# Fitting an antibody to a bacterial TPR protein

A histidine sits on a helix of our target, a bacterial TPR repeat-containing protein, with acidic residues to one side and aromatic residues to the other. The binder facing it is an antibody Fv. Every structure and every shift in binding discussed here comes from computation, not experiment.

Target: MNTQEFLRLIDKQASCPQTLPKALQALWYDKKGNWNQAHEIVQNANDLDSAWVHAYLHRQEGDLHNARYWYHRSSQPEFVGELNQEWEHITSLLLKKVNTTHGC

Starting antibody: VH: QVQLVQSGAEVKKPGSSVKVSCKASGGTFSKSVIHWVRQAPGQGLEYLGYIFIQYDYTNYNEKFKGRVTITADKSTSTAYMELSSLRSEDTAVYYCARAIKIRRSYKDNYWGQGTMVTVSS VL: DVVMTQSPLSLPVTLGQPASISCRSSQSVLYSNGNTMLYWFQQRPGQSPRRLIYKVSNRDSGVPDRFSGSGSGTDFTLKISRVEAEDVGVYYCMQSARVPDTFGQGTKLEIK

Numbering is sequential along each chain. Antibody residues are marked heavy or light, and the histidine is target His65. Each trial mutates the reference, the best design so far, and its mutations carry forward only if it ranks higher.

## Heavy tyrosine 55 to asparagine and tyrosine 57 to leucine; light valine 99 to leucine

Does CDR-H2 need these rings? Predicted affinity decreases sharply. In the reference, heavy Tyr55 lies against target Tyr69 and Trp70, heavy Tyr57 meets target Tyr69 and His72, and light Val99 grazes target Arg68. The variant cannot be placed reliably, so lost aromatic packing is only a plausible cause.

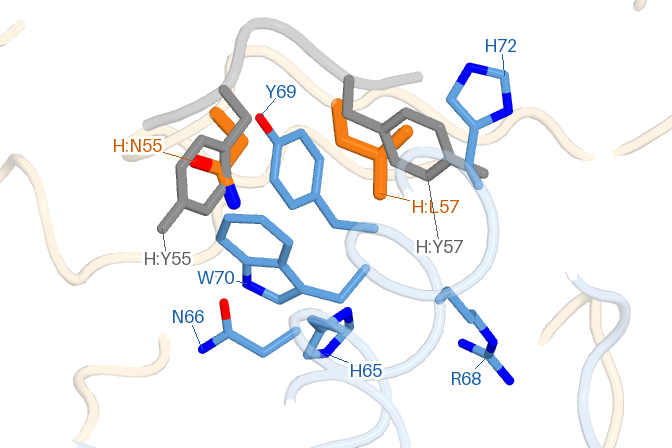
Heavy tyrosine 55 to asparagine and tyrosine 57 to leucine, old side chains gray and new orange, with target Tyr69, Trp70 and His72 in blue. Throughout, dashed lines are the polar contacts of just the one model drawn; the text counts only contacts that most of the models share.

## Heavy tyrosine 50 to valine; light tyrosine 31 to arginine and serine 32 to arginine

What does positive charge do in CDR-L1? This design ranks far lower, with no dependable binding geometry. Both original light residues touch target Arg59, which arginines might repel. Heavy Tyr50's packing against target His65 is also at stake.

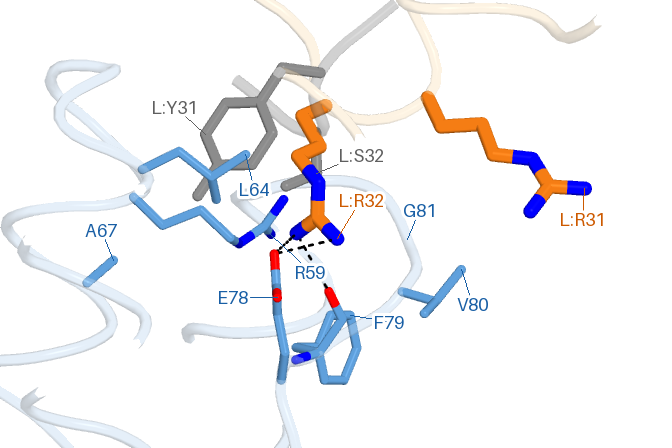
Light tyrosine 31 and serine 32, each to arginine, near target Arg59, Leu64 and Glu78.

## Heavy valine 33 to tyrosine and tyrosine 57 to leucine; light valine 99 to aspartate

Can CDR-H1 gain a ring while CDR-H2 gives one up? The result is a much poorer predicted binder, of uncertain placement. Heavy Val33 already rests against target His65, so tyrosine may crowd it, while leucine may cover target Tyr69 less well than heavy Tyr57 does.

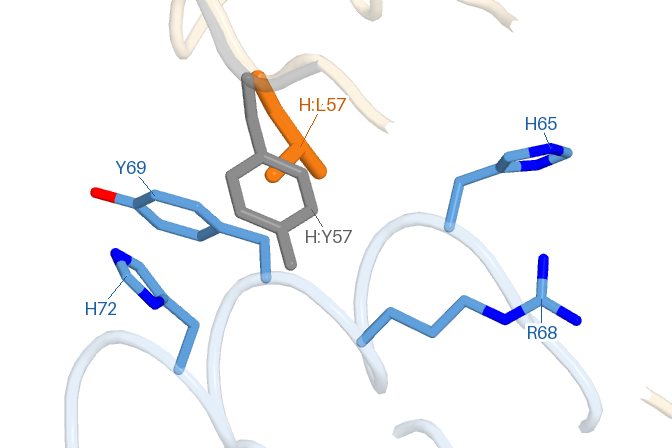
Heavy tyrosine 57 to leucine, overlaid on the reference pose, near target Tyr69 and His72.

## Heavy tyrosine 57 to lysine and tyrosine 106 to methionine; light valine 99 to phenylalanine

Can flexible chains stand in for tyrosines? Predicted binding is greatly reduced, and no trustworthy complex emerges. Heavy Tyr106 in CDR-H3 donates a hydrogen bond to target Asp63, which methionine cannot do. The lysine may also sit uncomfortably near target Arg68.

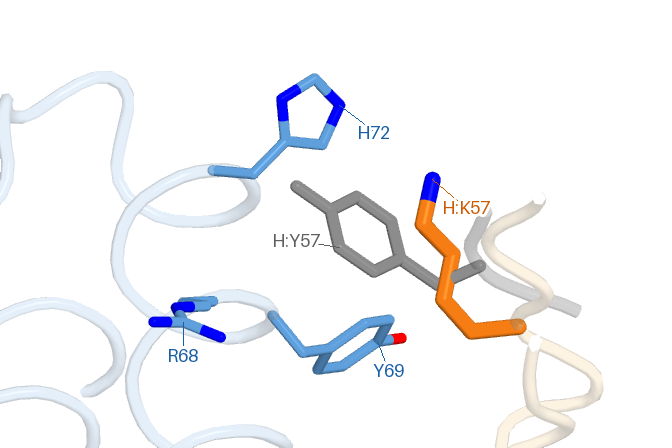
Heavy tyrosine 57 to lysine, with target Arg68, Tyr69 and His72.

## Heavy tyrosine 57 to glycine and arginine 104 to histidine; light serine 96 to aspartate

What follows from shifting the charge toward negative? These mutations are expected to hurt badly. Heavy Arg104 lies against target Trp35 and forms a salt bridge with target Glu61. A shorter, mostly neutral histidine probably cannot do both, and glycine removes another packing surface, though the new arrangement is unresolved.

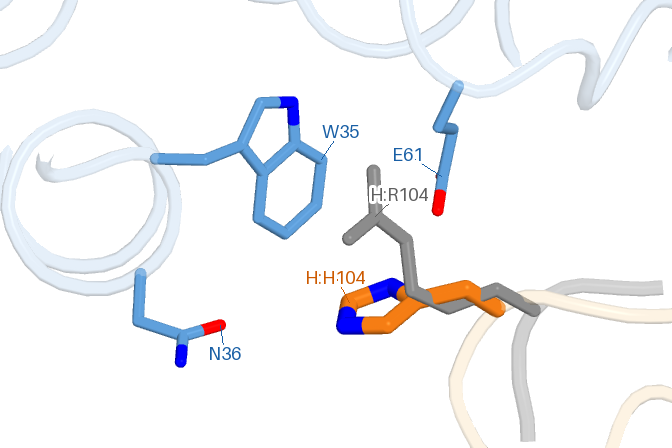
Heavy arginine 104 to histidine, beside target Trp35 and Glu61.

## Heavy valine 33 to asparagine and phenylalanine 52 to glutamate; light alanine 97 to glutamine

Do polar side chains suit these positions? Predicted affinity falls steeply. Heavy Val33 and Phe52 give target His65 nonpolar cover, and burying polar replacements may cost too much in lost hydration. Without a credible pose, that remains an inference.

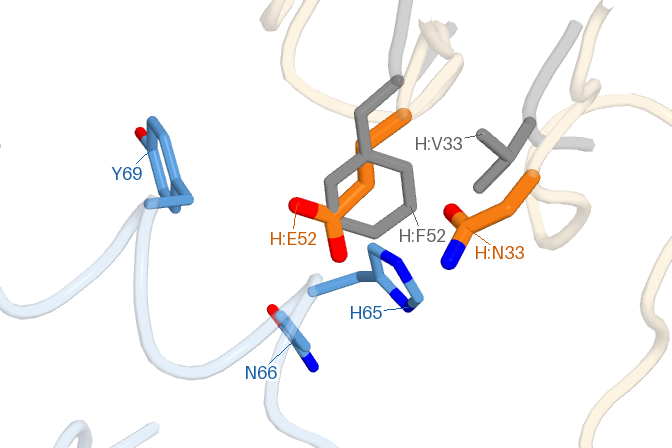
Heavy valine 33 to asparagine and phenylalanine 52 to glutamate, near target His65 and Asn66.

## Heavy tyrosine 50 to glutamate, tyrosine 55 to threonine and tyrosine 106 to histidine

How does the heavy chain fare with smaller polar residues? It ranks far lower, and its position is uncertain. The tyrosines normally meet target His65, Trp70 and Asp63, respectively, so packing probably suffers across the site.

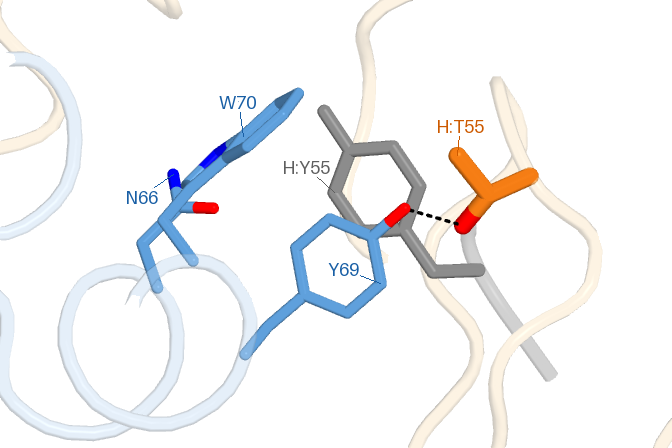
Heavy tyrosine 55 to threonine, with target Tyr69 and Trp70.

## Heavy lysine 101 to asparagine; light methionine 37 to leucine and alanine 97 to glutamine

Can a neutral amide replace a CDR-H3 charge? Predicted binding is reduced. Heavy Lys101 forms salt bridges with target Glu61 and Asp63, whereas asparagine hydrogen-bonds to Asp63 and touches His65. The antibody shifts, and new light-chain contacts with target Gly62 and Arg68 apparently fail to repay the lost charge pairing.

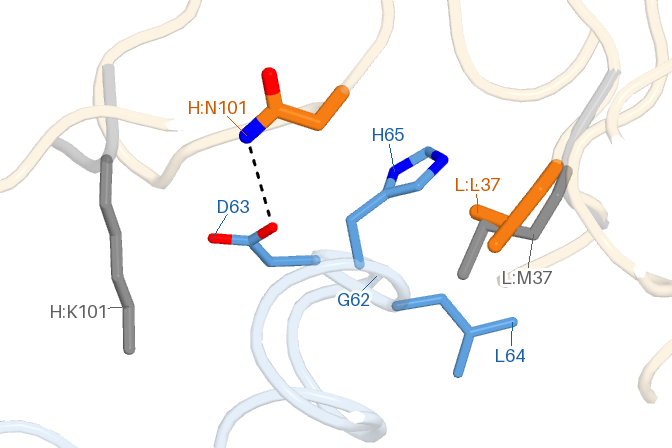
Heavy lysine 101 to asparagine and light methionine 37 to leucine near target Asp63 and Leu64, with the reference overlaid on the new pose.

## Heavy histidine 35 to glutamate and tyrosine 55 to histidine; light serine 96 to tyrosine

What if CDR-L3 gains a ring while one in CDR-H2 shrinks? The variant is a poorer predicted binder. Light Tyr96 reaches target Leu64 and His65 but gives up serine's backbone hydrogen bond to target Arg68. Heavy His55 keeps target Tyr69 and loses Trp70. Those losses may outweigh the gains.

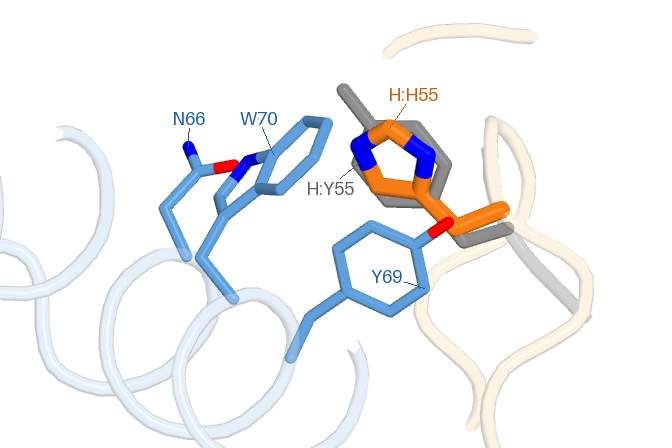
Heavy tyrosine 55 to histidine, beside target Tyr69 and Trp70.

## Heavy valine 33 to tyrosine; light serine 32 to glutamate and asparagine 33 to tyrosine

Is there room for larger residues in CDR-H1 and CDR-L1? Predicted affinity decreases greatly, leaving no convincing pose. Light Ser32 hydrogen-bonds to target Arg59, and light Asn33 touches target Gln60. Glutamate could in principle pair with that arginine, but added bulk at any of these positions may spoil the fit.

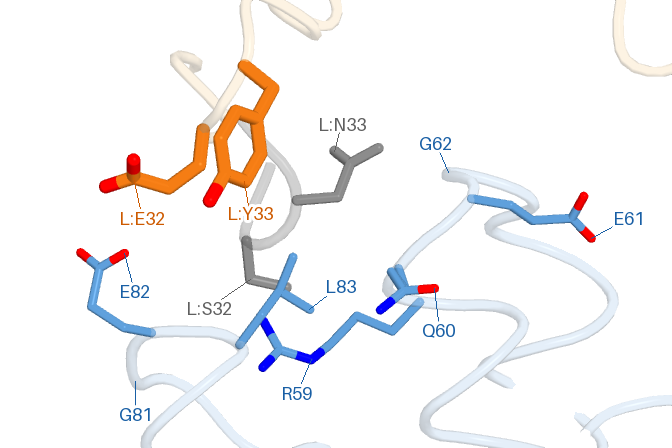
Light serine 32 to glutamate and asparagine 33 to tyrosine, overlaid on the reference pose, near target Arg59 and Gln60.

## Heavy phenylalanine 52 to serine and tyrosine 55 to phenylalanine; light valine 99 to leucine

Can CDR-H2 be trimmed? This combination ranks far lower and cannot be positioned with confidence. Serine probably leaves a gap where heavy Phe52 meets target His65 and Asn66, although the two gentler mutations may contribute.

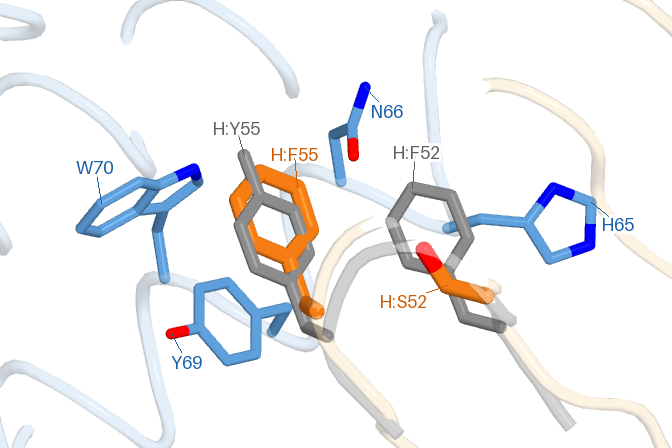
Heavy phenylalanine 52 to serine and tyrosine 55 to phenylalanine, with target His65, Asn66 and Tyr69.

## Heavy isoleucine 53 to leucine; light methionine 37 to leucine and aspartate 60 to alanine

What comes of two conservative swaps and one less charge? Predicted binding is improved, and this becomes the reference. Of the mutated positions, only light 37 steadily touches the target, at Leu64 both before and after. Elsewhere, light Tyr31's backbone gains a hydrogen bond to target Arg59, light Ser32 reaches target Leu83, and heavy Tyr106 releases target Asp63. These contacts do not clearly explain the gain.

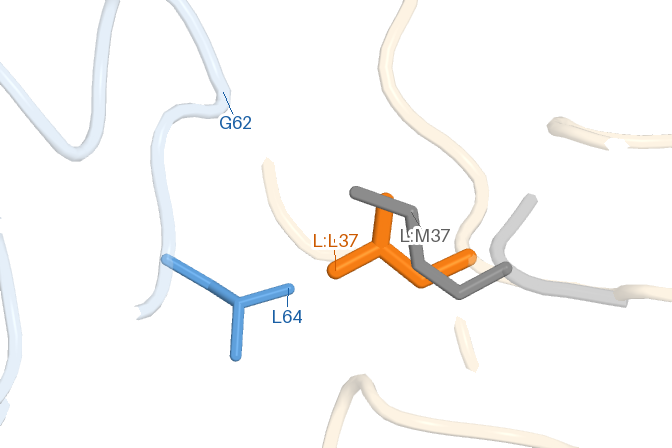
Light methionine 37 to leucine, beside target Gly62 and Leu64.

## Heavy phenylalanine 52 to alanine and lysine 101 to arginine; light valine 99 to phenylalanine

What if charge is kept but bulk is redistributed? Predicted affinity drops sharply. The pose moves, heavy Ala52 only brushes target His65, and heavy Arg101 pairs with target Asp63 but not Glu61. Light Phe99 scarcely meets target Arg68, where the current reference's valine packs. Each loss could contribute.

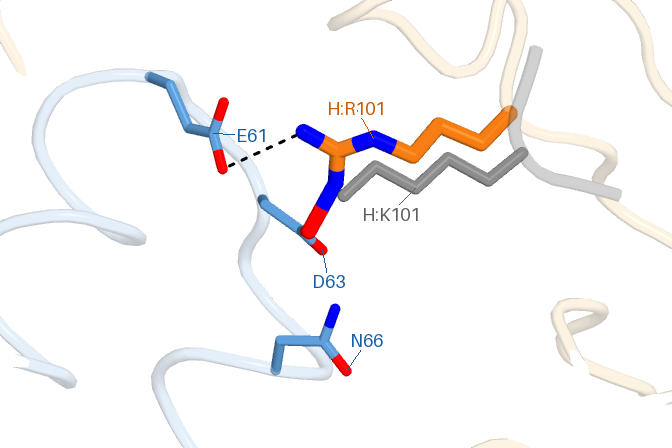
Heavy lysine 101 to arginine, with target Glu61 and Asp63.

## Heavy glutamine 54 to alanine; light alanine 97 to aspartate and aspartate 101 to glutamine

Can an acid move along CDR-L3? The set is expected to hurt considerably. The original residues only skim the target, and light Asp97 even adds a backbone hydrogen bond to target Arg68. Light Tyr31 loses its bonds to target Arg59 and Glu78, but the contacts leave so large a drop unexplained.

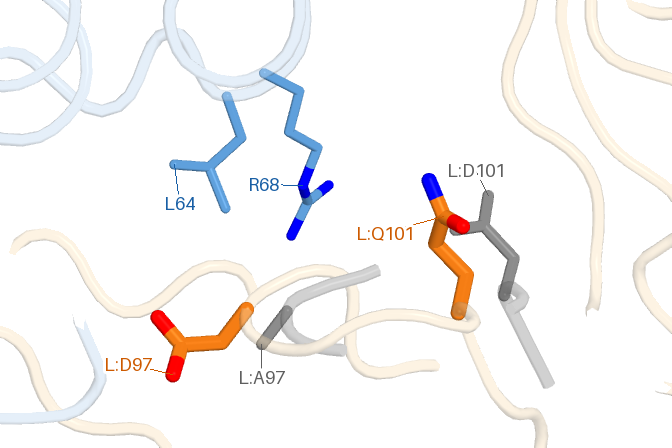
Light alanine 97 to aspartate and aspartate 101 to glutamine, near target Leu64 and Arg68.

## Heavy tyrosine 50 to asparagine; light tyrosine 31 to valine and leucine 37 to isoleucine

Can each chain spare a tyrosine? The design ranks lower. Heavy Asn50 still touches target His65 and adds a hydrogen bond. Light Tyr31, however, spans target Arg59, Gly62, Leu64 and Glu78, while valine makes no lasting contact, which seems the likelier cost.

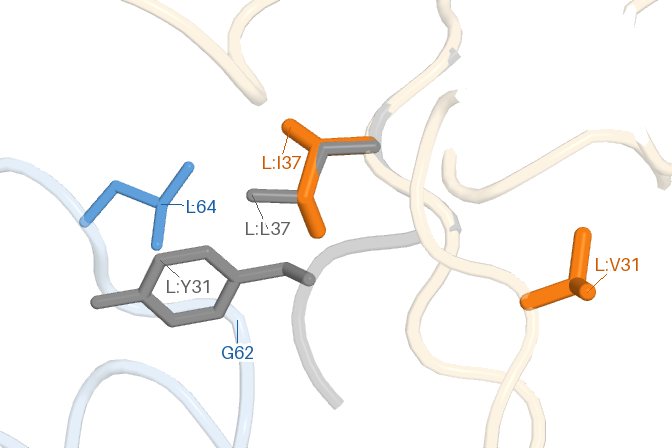
Light tyrosine 31 to valine and leucine 37 to isoleucine near target Gly62 and Leu64, with the reference overlaid on the new pose.

## Heavy tyrosine 55 to tryptophan; light asparagine 35 to threonine and leucine 37 to tyrosine

What does more aromatic surface bring? Predicted binding is much reduced. Heavy Trp55 hydrogen-bonds to target Asn66, and light Tyr37 to the backbone of target Gly62. Yet light positions 31 and 35 stop packing against that glycine, and heavy Tyr57 leaves target Arg68. The larger rings may displace their neighbours.

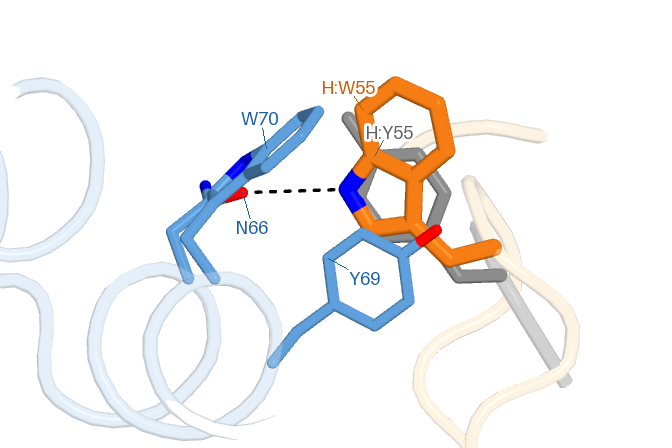
Heavy tyrosine 55 to tryptophan, with target Asn66, Tyr69 and Trp70.

## Heavy valine 33 to threonine and histidine 35 to aspartate; light aspartate 101 to tyrosine

Do new hydroxyl groups make a difference? Predicted binding is essentially unchanged, so the reference stays. Heavy Thr33 hydrogen-bonds to target His65 while preserving valine's packing, and light Tyr101 bonds to target His65 and Arg68. Heavy Asp35 makes no steady contact. Perhaps the new bonds merely replace bonds to water.

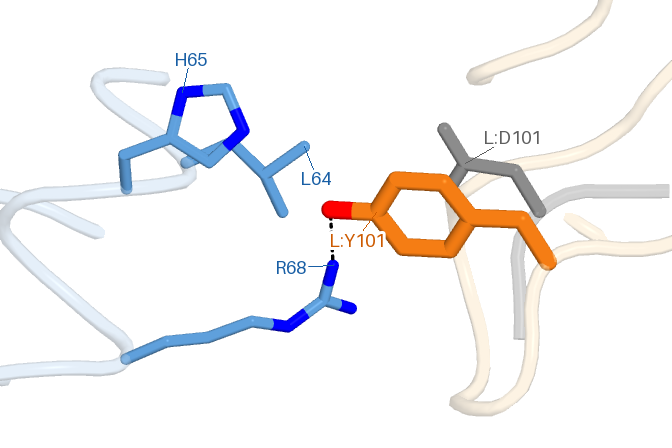
Light aspartate 101 to tyrosine, near target His65 and Arg68.

## Heavy phenylalanine 52 to leucine and alanine 99 to tryptophan; light leucine 37 to methionine

What if CDR-H2 yields a ring and CDR-H3 acquires one? Predicted affinity increases, making this the reference. Heavy Trp99 packs against target His65, where alanine has no steady contact. Heavy Leu52 retains target His65 and Asn66 and adds Tyr69, while light Met37 still meets target Leu64. Heavy His35 also settles against target His65 and heavy Tyr50 bonds to target Arg68, although light Tyr31 loses target Glu78. Fuller enclosure of the histidine may explain the gain, but no mutation is tested alone.

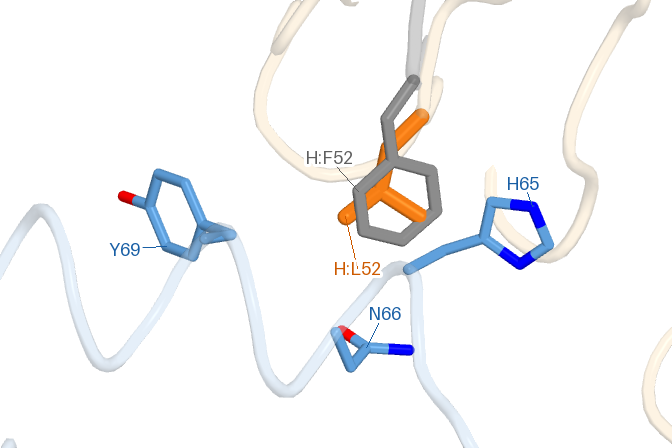
Heavy phenylalanine 52 to leucine, beside target His65, Asn66 and Tyr69.

## What does this target want?

That last reference is the best design overall, ranking far above the start with a confidently predicted interface. It carries heavy Leu52, Leu53 and Trp99 and light Ala60, with light Met37 restored.

Final antibody: VH: QVQLVQSGAEVKKPGSSVKVSCKASGGTFSKSVIHWVRQAPGQGLEYLGYILLQYDYTNYNEKFKGRVTITADKSTSTAYMELSSLRSEDTAVYYCARWIKIRRSYKDNYWGQGTMVTVSS VL: DVVMTQSPLSLPVTLGQPASISCRSSQSVLYSNGNTMLYWFQQRPGQSPRRLIYKVSNRASGVPDRFSGSGSGTDFTLKISRVEAEDVGVYYCMQSARVPDTFGQGTKLEIK

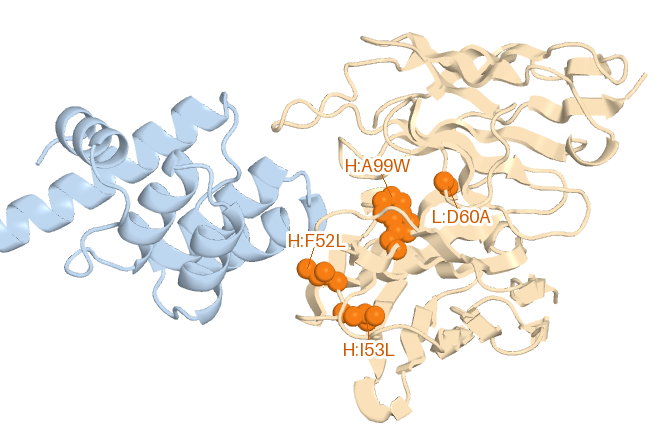
The final complex, target pale blue and antibody pale orange, with side chains that differ from the start as orange spheres.

The predictions favor close, largely nonpolar packing around target His65, supplied by heavy Val33, His35, Tyr50, Leu52 and Trp99. Heavy position 52 seems to need hydrophobic bulk, though not necessarily a ring. On one flank, they favor heavy Tyr55 and Tyr57 against target Tyr69, Trp70 and His72. On the other, they favor positive heavy Lys101 and Arg104 at the acidic patch of target Glu61 and Asp63, supported by heavy Tyr106.

In the light chain, the preferred arrangement is aromatic Tyr31 with small, polar Ser32 and Asn33 around target Arg59 and Gln60, plus methionine or leucine at light 37 against target Leu64.

The predictions argue against stripping the contacting tyrosines, neutralizing the CDR-H3 charges, crowding CDR-L1 or placing positive charge beside target Arg59, though each warning rests on combined mutations. Added hydrogen bonds alone are a poor guide: the favored design extends the packing while keeping the salt bridges.